# A nanobody against a dinitrogenase iron-molybdenum cofactor biosynthesis protein

Target, a dinitrogenase iron-molybdenum cofactor biosynthesis protein: MKIAIPMDDKTMEGDVCISFGRAPYFLFYDIETKDVVFIENSAATSQGGAGIKAAQMVVDNQVDALLTPRCGENAAEVLNAANVKIYKTSSASVQDNIAAFEEGTLPLLDEIHAGFHGHGGK

Starting nanobody, numbered sequentially along the chain: QVQLVESGGGLVQAGGSLRLSCAASGFTFSNKAMGWYRQAPGKEREFVAAIGSRSGRPYYADSVKGRFTISRDNAKNTVYLQMNSLKPEDTAVYYCAVGRGGNVRIPEDYSYWGQGTQVTVSS

A model of the two together, with the target as the first chain:
């Protein structure tokens, strides 16, 4: 299973970036192999549509899940269409969030965020 | 080759108790969250309880809080569900499941399921 996490810095000792689309980096992490890849997020400097562009980059890396504190409605639509599940991070530490994901303690972001499938906020 | 074997089901009168066991093999048990789900005839499989891997933190569906207790014994690779004050609406097949990460309340976040054990609560 491969996960994506928006990052302030390209280090495992770093923090999750609170901005999904404008995060300077993404961590791509394989839970089984423990492979670590950091990619600079070209969407971070986009004039518009940073969230959609970042979501497409995440999809192109063929991840199963995104761990993020926030995700905009349009970006979530792109991720959901590709069957990428979105979980809400519980702390700033990337390592703590990876451990919480492995333990099964992260909530789905959809439980908190009214997305397109929330249909009129119902 | 992951195996989950549920036991301890049966017929019990309302107000009675049962203890379910799930013996696990074929994976590192102490590193995996474990869950109990149930399915009544004509209904979708529903969350009952889950227990975290190393933390041992329990989670319950609202309908069973205060009546059911989940526990695990990592030395025996076994998860338990103590079911007290049973009601006819608790009648279902109870399934043990292995978490794959994410959220223990979501059935899609479980990688392996047992064959189930029948619990029948008569009124």
């Amino acid at each position: 299973m491969k996960i994506a996490i928006p990052m302030d810095d390209k280090t495992m000792e770093g923090d999750v970036c609170i901005s999904f689309g404008r995060a300077p980096y993404f961590l791509f992490y394989d839970i089984e192999t423990k492979d670590v890849v950091f990619i600079e997020n070209s969407a971070a400097t986009s004039q518009g549509g940073a969230g959609i562009k970042a979501a497409q980059m995440v999809v192109d890396n063929q991840v199963d899940a995104l761990l993020t504190p926030r995700c905009g409605e349009n970006a979530a639509e792109v991720l959901n269409a590709a069957n990428v599940k979105i979980y809400k991070t519980s702390s700033a530490s990337v390592q703590d969030n990876i451990a919480a994901f492995e333990e099964g303690t992260l909530p789905l972001l959809d439980e908190i965020h009214a997305g397109f499938h929330g249909h009129g906020g119902k | 080759q992951v195996q989950l074997v549920e036991s301890g089901g049966g017929l019990v009168q309302a107000g009675g108790s049962l203890r379910l066991s799930c013996a696990a093999s074929g994976f590192t048990f102490s590193n995996k969250a474990m869950g109990w789900y149930r399915q009544a005839p004509g209904k979708e499989r529903e969350f009952v309880a889950a227990i975290g891997s190393r933390s041992g933190r329990p989670y319950y569906a609202d309908s069973v809080k205060g009546r059911f207790t989940i526990s695990r014994d990592n030395a025996k690779n076994t998860v338990y569900l103590q079911m007290n004050s049973l009601k006819p609406e608790d009648t279902a097949v109870y399934y043990c499941a292995v978490g794959r990460g994410g959220n223990v309340r979501i059935p899609e976040d479980y990688s392996y399921w047992g064959q189930g054990t029948q619990v029948t609560v008569s009124s």

All structures and binding outcomes here were computed, and none was checked by experiment.

## Step 1: Y59F and G102Y

For the Y59F/G102Y variant, predicted affinity fell relative to the starting design. The binder's Y59, in CDR2, had rested against target T105, while G102, in CDR3, had formed backbone-to-backbone hydrogen bonds with target F101, T105 and L106. The variant could not be placed reliably on the target. Such close backbone pairing may have left no room for a tyrosine ring, although the hydroxyl lost at position 59 could also have mattered.

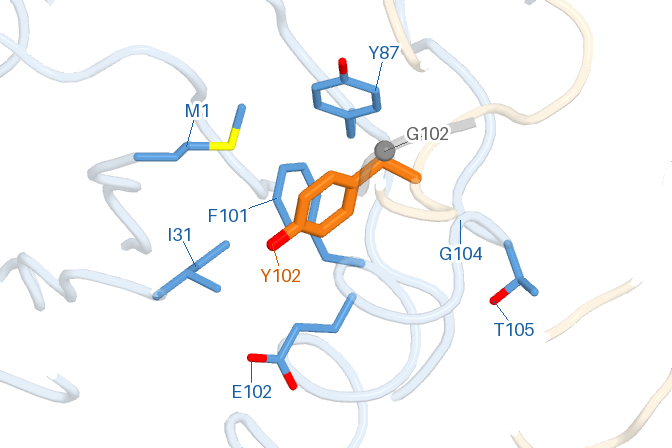
G102Y laid onto the earlier pose near target Y87, F101 and T105, with the old residue gray, the new one orange and target residues blue. The close-ups each come from a single predicted structure, whose polar contacts are dashed; the text follows the consensus of the predictions, so the two can differ.

## Step 2: A33H and G102Q

The binder was modified through A33H and G102Q, and its computed affinity dropped. A33, in CDR1, had only grazed target E103, whereas G102 had anchored CDR3 to the target's backbone. No dependable binding mode emerged. Glutamine is more flexible than tyrosine but still adds bulk where glycine has none, so crowding was again plausible, with the histidine's share unknown.

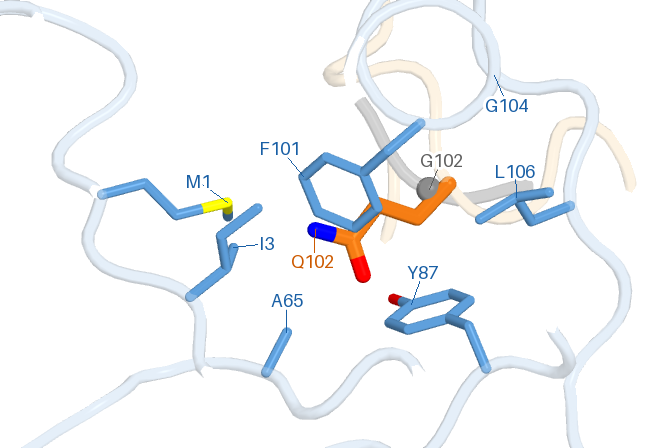
G102Q superimposed on the earlier pose, with target Y87, F101, G104 and L106.

## Step 3: S55E and N103Y

With S55E and N103Y, the binder's modelled hold on the target was looser. S55, in CDR2, had hydrogen-bonded to target E103 through both backbone and side chain. N103, in CDR3, had lain against target L106 and bonded to its backbone. The variant's position was uncertain. Glutamate may have been repelled by E103, and tyrosine probably could not reproduce the short reach of asparagine's amide.

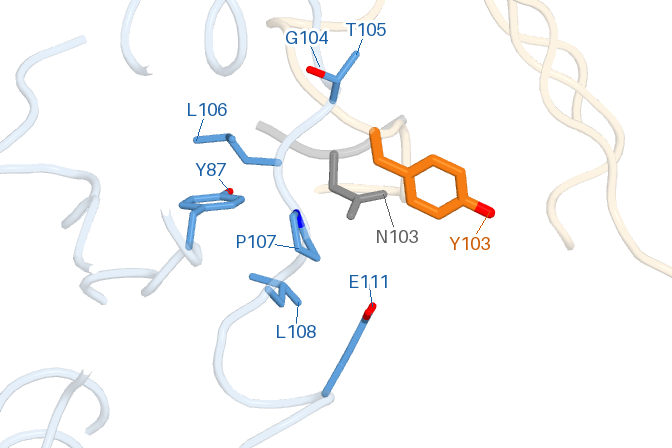
N103Y set into the earlier pose beside target T105, L106 and P107.

## Step 4: S55R and V104I

The S55R/V104I mutant was predicted to be affinity-reducing. Binder V104, in CDR3, had nestled against target G104 and paired with its backbone, and S55 had bonded to target E103. No convincing complex was obtained. Arginine might have been expected to suit a glutamate, but it may have been too long to replace serine's close hydrogen bond. Isoleucine's extra carbon could also have disturbed the fit.

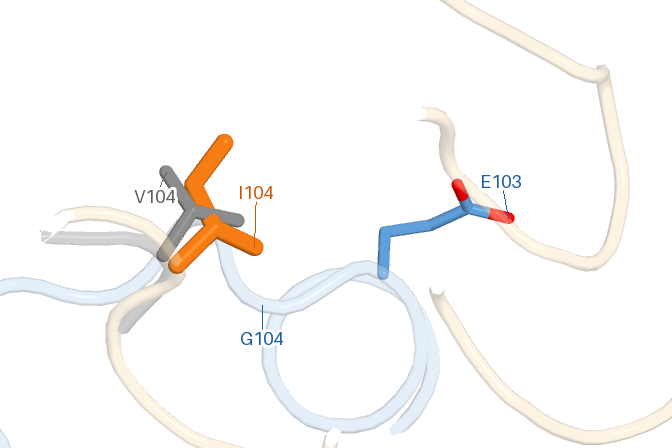
V104I with target E103 and G104.

## Step 5: R54K and I106L

Relative to the current lead, still the starting design, R54K and I106L made the predicted interaction neither stronger nor weaker. In CDR2, K54 kept the backbone hydrogen bond that R54 had made to target E103. In CDR3, L106 leaned on target L108 as I106 had. Preserving the charge at one site and the hydrophobic bulk at the other apparently sufficed, but the pair was not adopted.

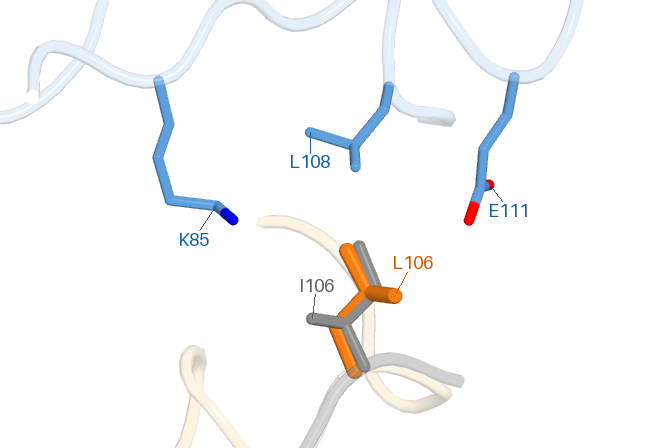
I106L with target K85, L108 and E111.

## Step 6: S53I and D109Q

S53I with D109Q appeared detrimental to predicted binding. Binder S53, in CDR2, had made only glancing contact with target E103. D109, in CDR3, had formed a salt bridge with target K85 and a hydrogen bond to Y87. The variant had no well-defined placement. Glutamine can hydrogen-bond but lacks the charge for a salt bridge, a likely cost, and the branched isoleucine may have added another.

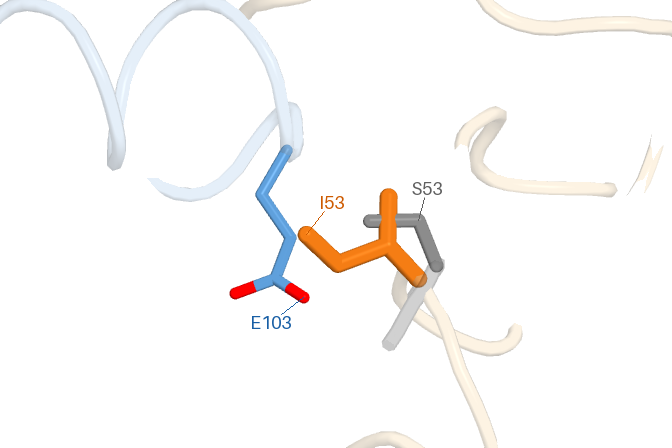
S53I overlaid on the earlier pose next to target E103.

## Step 7: S55A and E108M

For the S55A/E108M variant, computed affinity fell below the current lead's, and its orientation on the target was unresolved. Alanine removed the hydroxyl with which binder S55 had engaged target E103. Methionine removed a CDR3 negative charge at the fringe of target K85. Since alanine could hardly cause crowding, the result hinted that the hydroxyl itself was useful, though E108M could equally have been responsible.

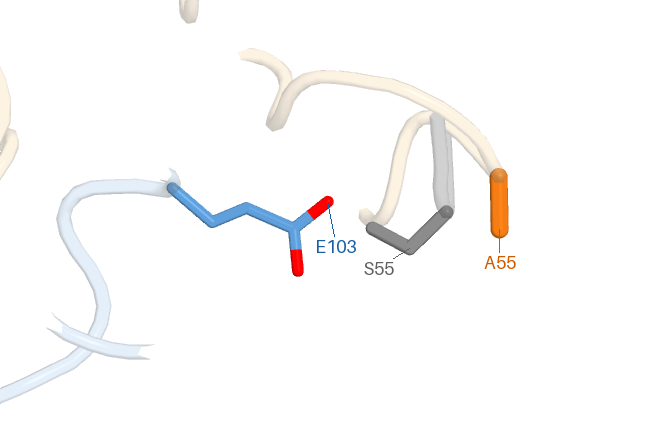
S55A placed in the earlier pose beside target E103.

## Step 8: R54V and D109Y

Introducing R54V and D109Y lowered the expected affinity. Binder R54 had bonded through its backbone to target E103, and D109 had engaged target K85 and Y87. No trustworthy pose remained. Valine, unlike the lysine tolerated earlier, gave up a positive charge beside an acidic patch, while tyrosine gave up the negative charge facing K85. Either loss could have accounted for the decline.

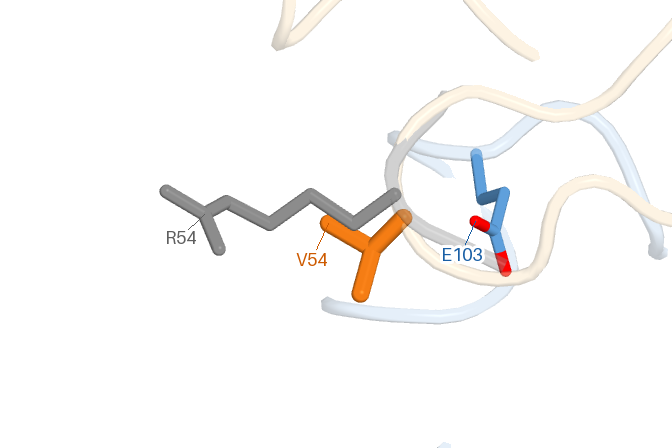
R54V superimposed on the earlier pose, with target E103.

## Step 9: G52K and D109W

G52K and D109W loosened the binder's predicted grip. G52, in CDR2, had brushed target E103, and D109 had paired with target K85 and Y87. The model did not settle on a credible arrangement. Tryptophan, like glutamine and tyrosine before it, could not supply the salt bridge. Lysine offered a charge complementary to E103, but may not have fitted in a glycine's place.

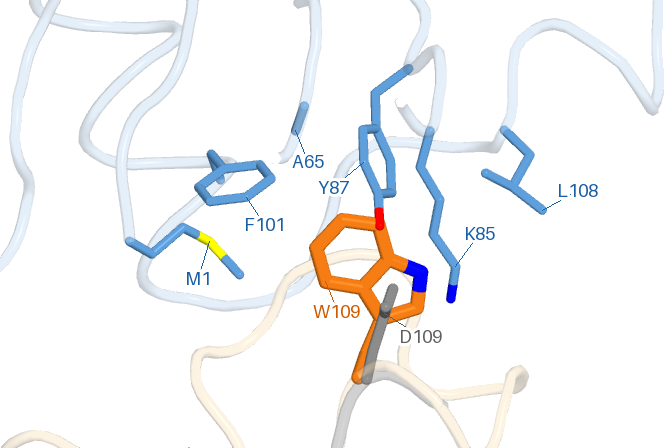
D109W laid onto the earlier pose among target K85, Y87 and L108.

## Step 10: Y59Q and G102A

The Y59Q/G102A mutant was classed as affinity-reducing in the prediction, with no secure binding geometry. Glutamine removed the binder ring that had rested on target T105, and alanine added a methyl group where G102 had met the target's backbone. Even this small addition may have been too much, or the loop may have needed glycine's conformational freedom. The accompanying mutation left both readings unproven.

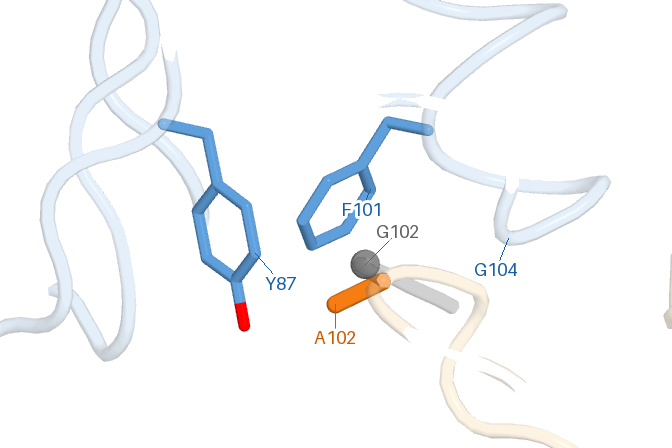
G102A with target Y87, F101 and G104.

## Step 11: S55R and G101I

Compared with the current lead, S55R and G101I weakened the modelled interaction. Binder G101, in CDR3, had skimmed target F101, E102 and G104, and S55 had bonded to E103. Where the variant would sit was unclear. Arginine again displaced the serine hydroxyl, while isoleucine may have crowded or stiffened the turn leading into the binder's G102.

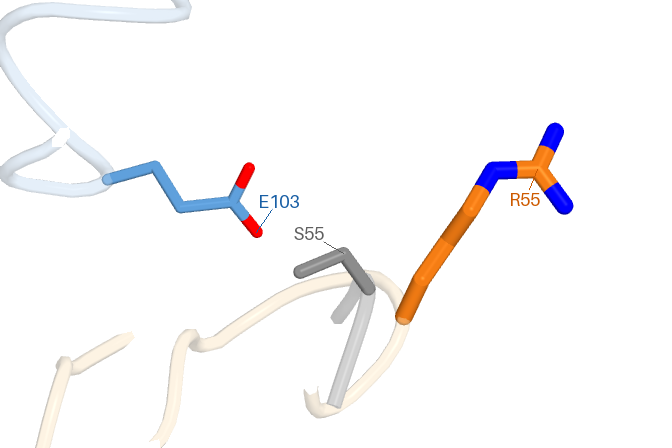
S55R overlaid on the earlier pose near target E103.

## Step 12: N31R and R105Y

N31R with R105Y appeared beneficial to predicted binding, and the variant became the current lead. Neither binder N31, in CDR1, nor R105, in CDR3, had touched the target consistently. Afterwards Y105 still made no lasting contact, and R31 lay near target K34, a like charge that would ordinarily be unfavorable. These contacts did not explain the gain, and neither mutation could be credited alone.

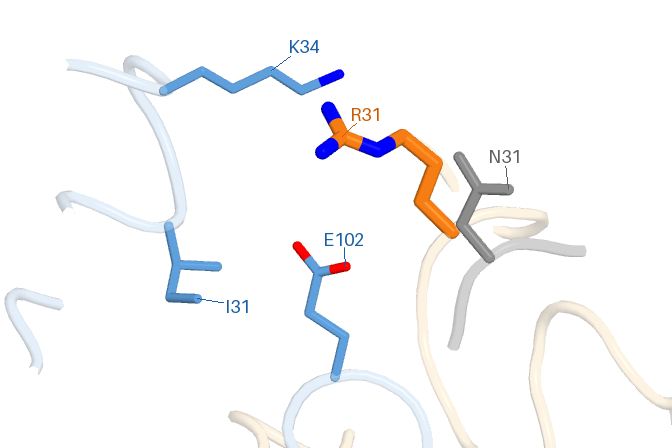
N31R with target I31, K34 and E102.

## Step 13: S53A and I106L

For the S53A/I106L variant, predicted affinity stayed level with the new lead. In that lead, binder S53 made a backbone hydrogen bond to target E103, which A53 retained, as a main-chain bond can survive a change of side chain. L106 maintained the contact with target L108. Binder E108 gained a salt bridge with target K85 without any net benefit, and the lead was unchanged.

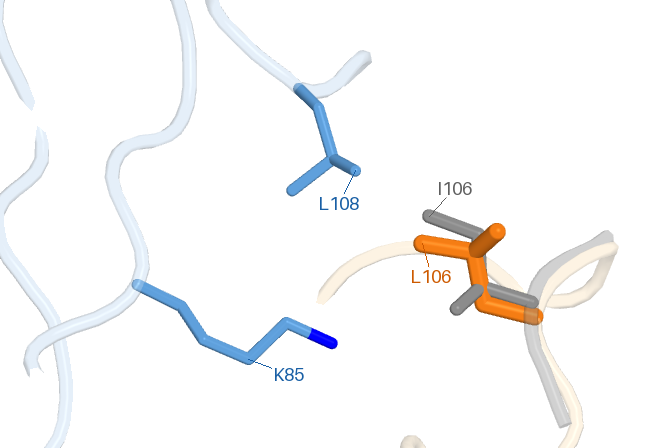
I106L beside target K85 and L108.

## Step 14: K32R and A33Y

The binder was altered through K32R and A33Y, and its computed affinity rose sharply. In CDR1, K32 had scarcely reached target E32, but R32 formed a salt bridge with it. A33 had only grazed target E103, whereas Y33 lay across E102, E103 and G104. Binder R31 also gained a hydrogen bond to the backbone of target I31, while S55 lost its backbone bond to E103.

Arginine's broad guanidinium group probably engaged the carboxylate more readily than lysine had, and the tyrosine ring seemed to cover surface that alanine had left open. Their separate contributions were unknown. The earlier setback with A33H had included G102Q, so it had never shown that position 33 must be small. Both mutations were carried forward into the current lead.

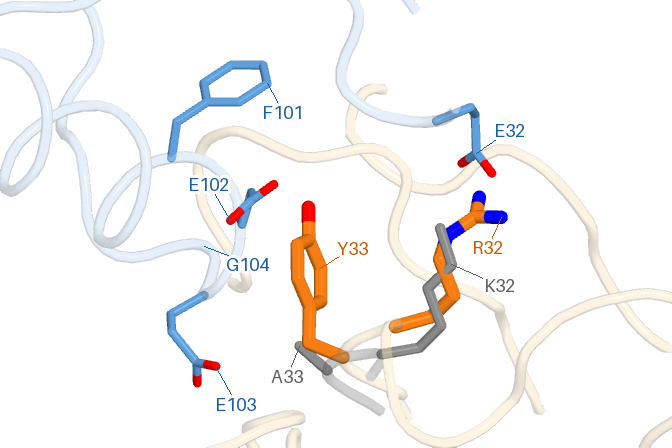
K32R and A33Y with target E32, E102, E103 and G104.

## Step 15: I106L and E108D

With I106L and E108D, the modelled hold was neither tighter nor looser. Binder L106 still sat against target L108, and D108, like the longer glutamate, remained at the margin of target K85. Both CDR3 mutations preserved the chemistry of their sites, which probably explained the unchanged result. Neither was kept.

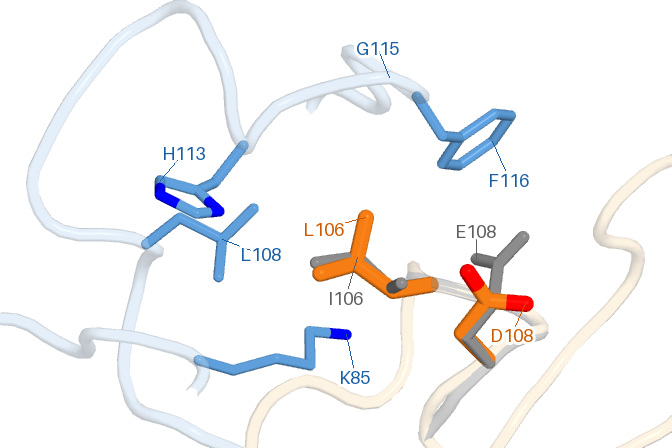
I106L and E108D near target K85 and L108, with the old binder laid onto the new pose.

## Step 16: G52D and N103D

The G52D/N103D mutant was predicted to be strongly affinity-reducing. Binder G52 had bordered target E103, and N103 had touched target L106 and bonded to its backbone. The variant lacked any reliable fit. D52 would have brought a negative charge toward E103, and D103, although close to asparagine in shape, lacked the amide's hydrogen-bond donor. Either or both could have been costly, and the current lead stood.

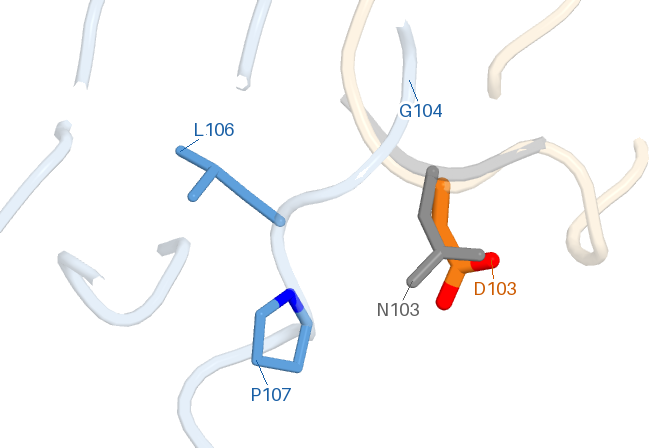
N103D set into the earlier pose beside target G104, L106 and P107.

## Step 17: S53A and I106L

Relative to the current lead, S53A and I106L left the predicted interaction about as strong as before. Binder S53 now bonded to target E103 through both backbone and side chain, and A53 kept only the backbone bond. L106 preserved the contact with target L108, and binder E108 again gained a salt bridge with target K85. The lost hydroxyl bond was either minor or offset, and the pair was not retained.

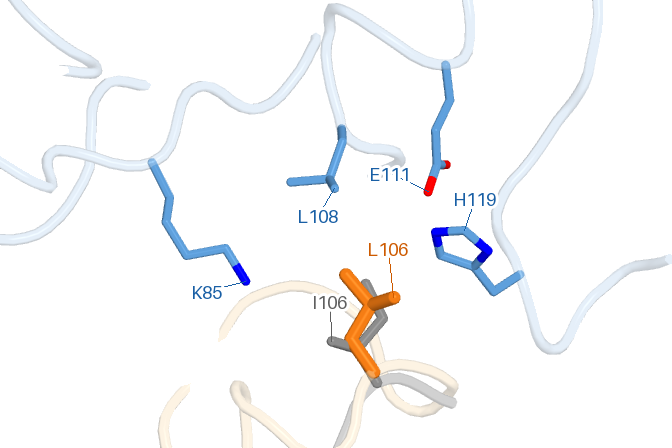
I106L with target K85, L108, E111 and H119.

## The final design and what the target favors

The best design came from step 14 and carried N31R, K32R, A33Y and R105Y. It had a confidently modelled interface and was predicted to bind far better than the starting nanobody.

Final sequence: QVQLVESGGGLVQAGGSLRLSCAASGFTFSRRYMGWYRQAPGKEREFVAAIGSRSGRPYYADSVKGRFTISRDNAKNTVYLQMNSLKPEDTAVYYCAVGRGGNVYIPEDYSYWGQGTQVTVSS

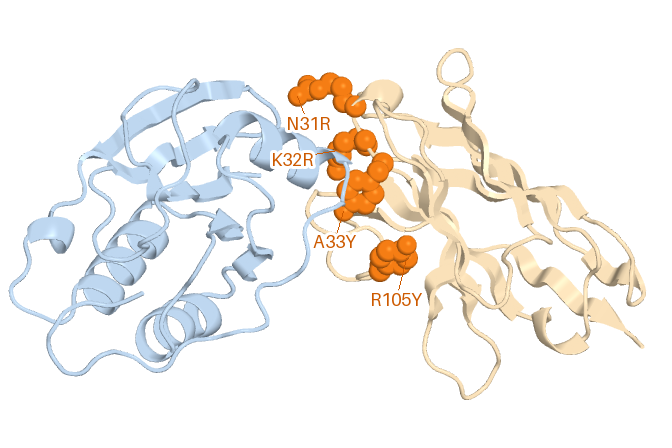
The final complex, with the target pale blue, the binder pale orange and side chains that differ from the start as orange spheres.

The predictions favored a CDR3 that paired closely with the target's backbone, where the helix ending at E103 gave way to the G104–L108 loop. That meant keeping glycine at binder positions 101 and 102, asparagine at 103 and valine at 104. Position 106 accepted either isoleucine or leucine against target L108. Binder D109 supplied an acid for target K85 and Y87, while R100 contacted target M1 and Y87.

Around the target's acidic E32, E102 and E103, the predictions favored positive charges, hydrogen-bond donors and an aromatic ring. Binder R32 paired with E32, Y33 covered the helix end, and R31 bonded to the backbone of target I31. R54 formed salt bridges with E102 and E103 in the final model, and lysine had been tolerated there earlier. Position 55 was best left as serine, while 53 accepted serine or alanine.

The changes to avoid, by these predictions, were adding side chains at the binder's glycines 52, 101 and 102, replacing S55 or N103, removing the charge of D109, and placing acids next to target E103. Every mutation was tested alongside another, so these remain inferences, firmest where several different replacements pointed the same way.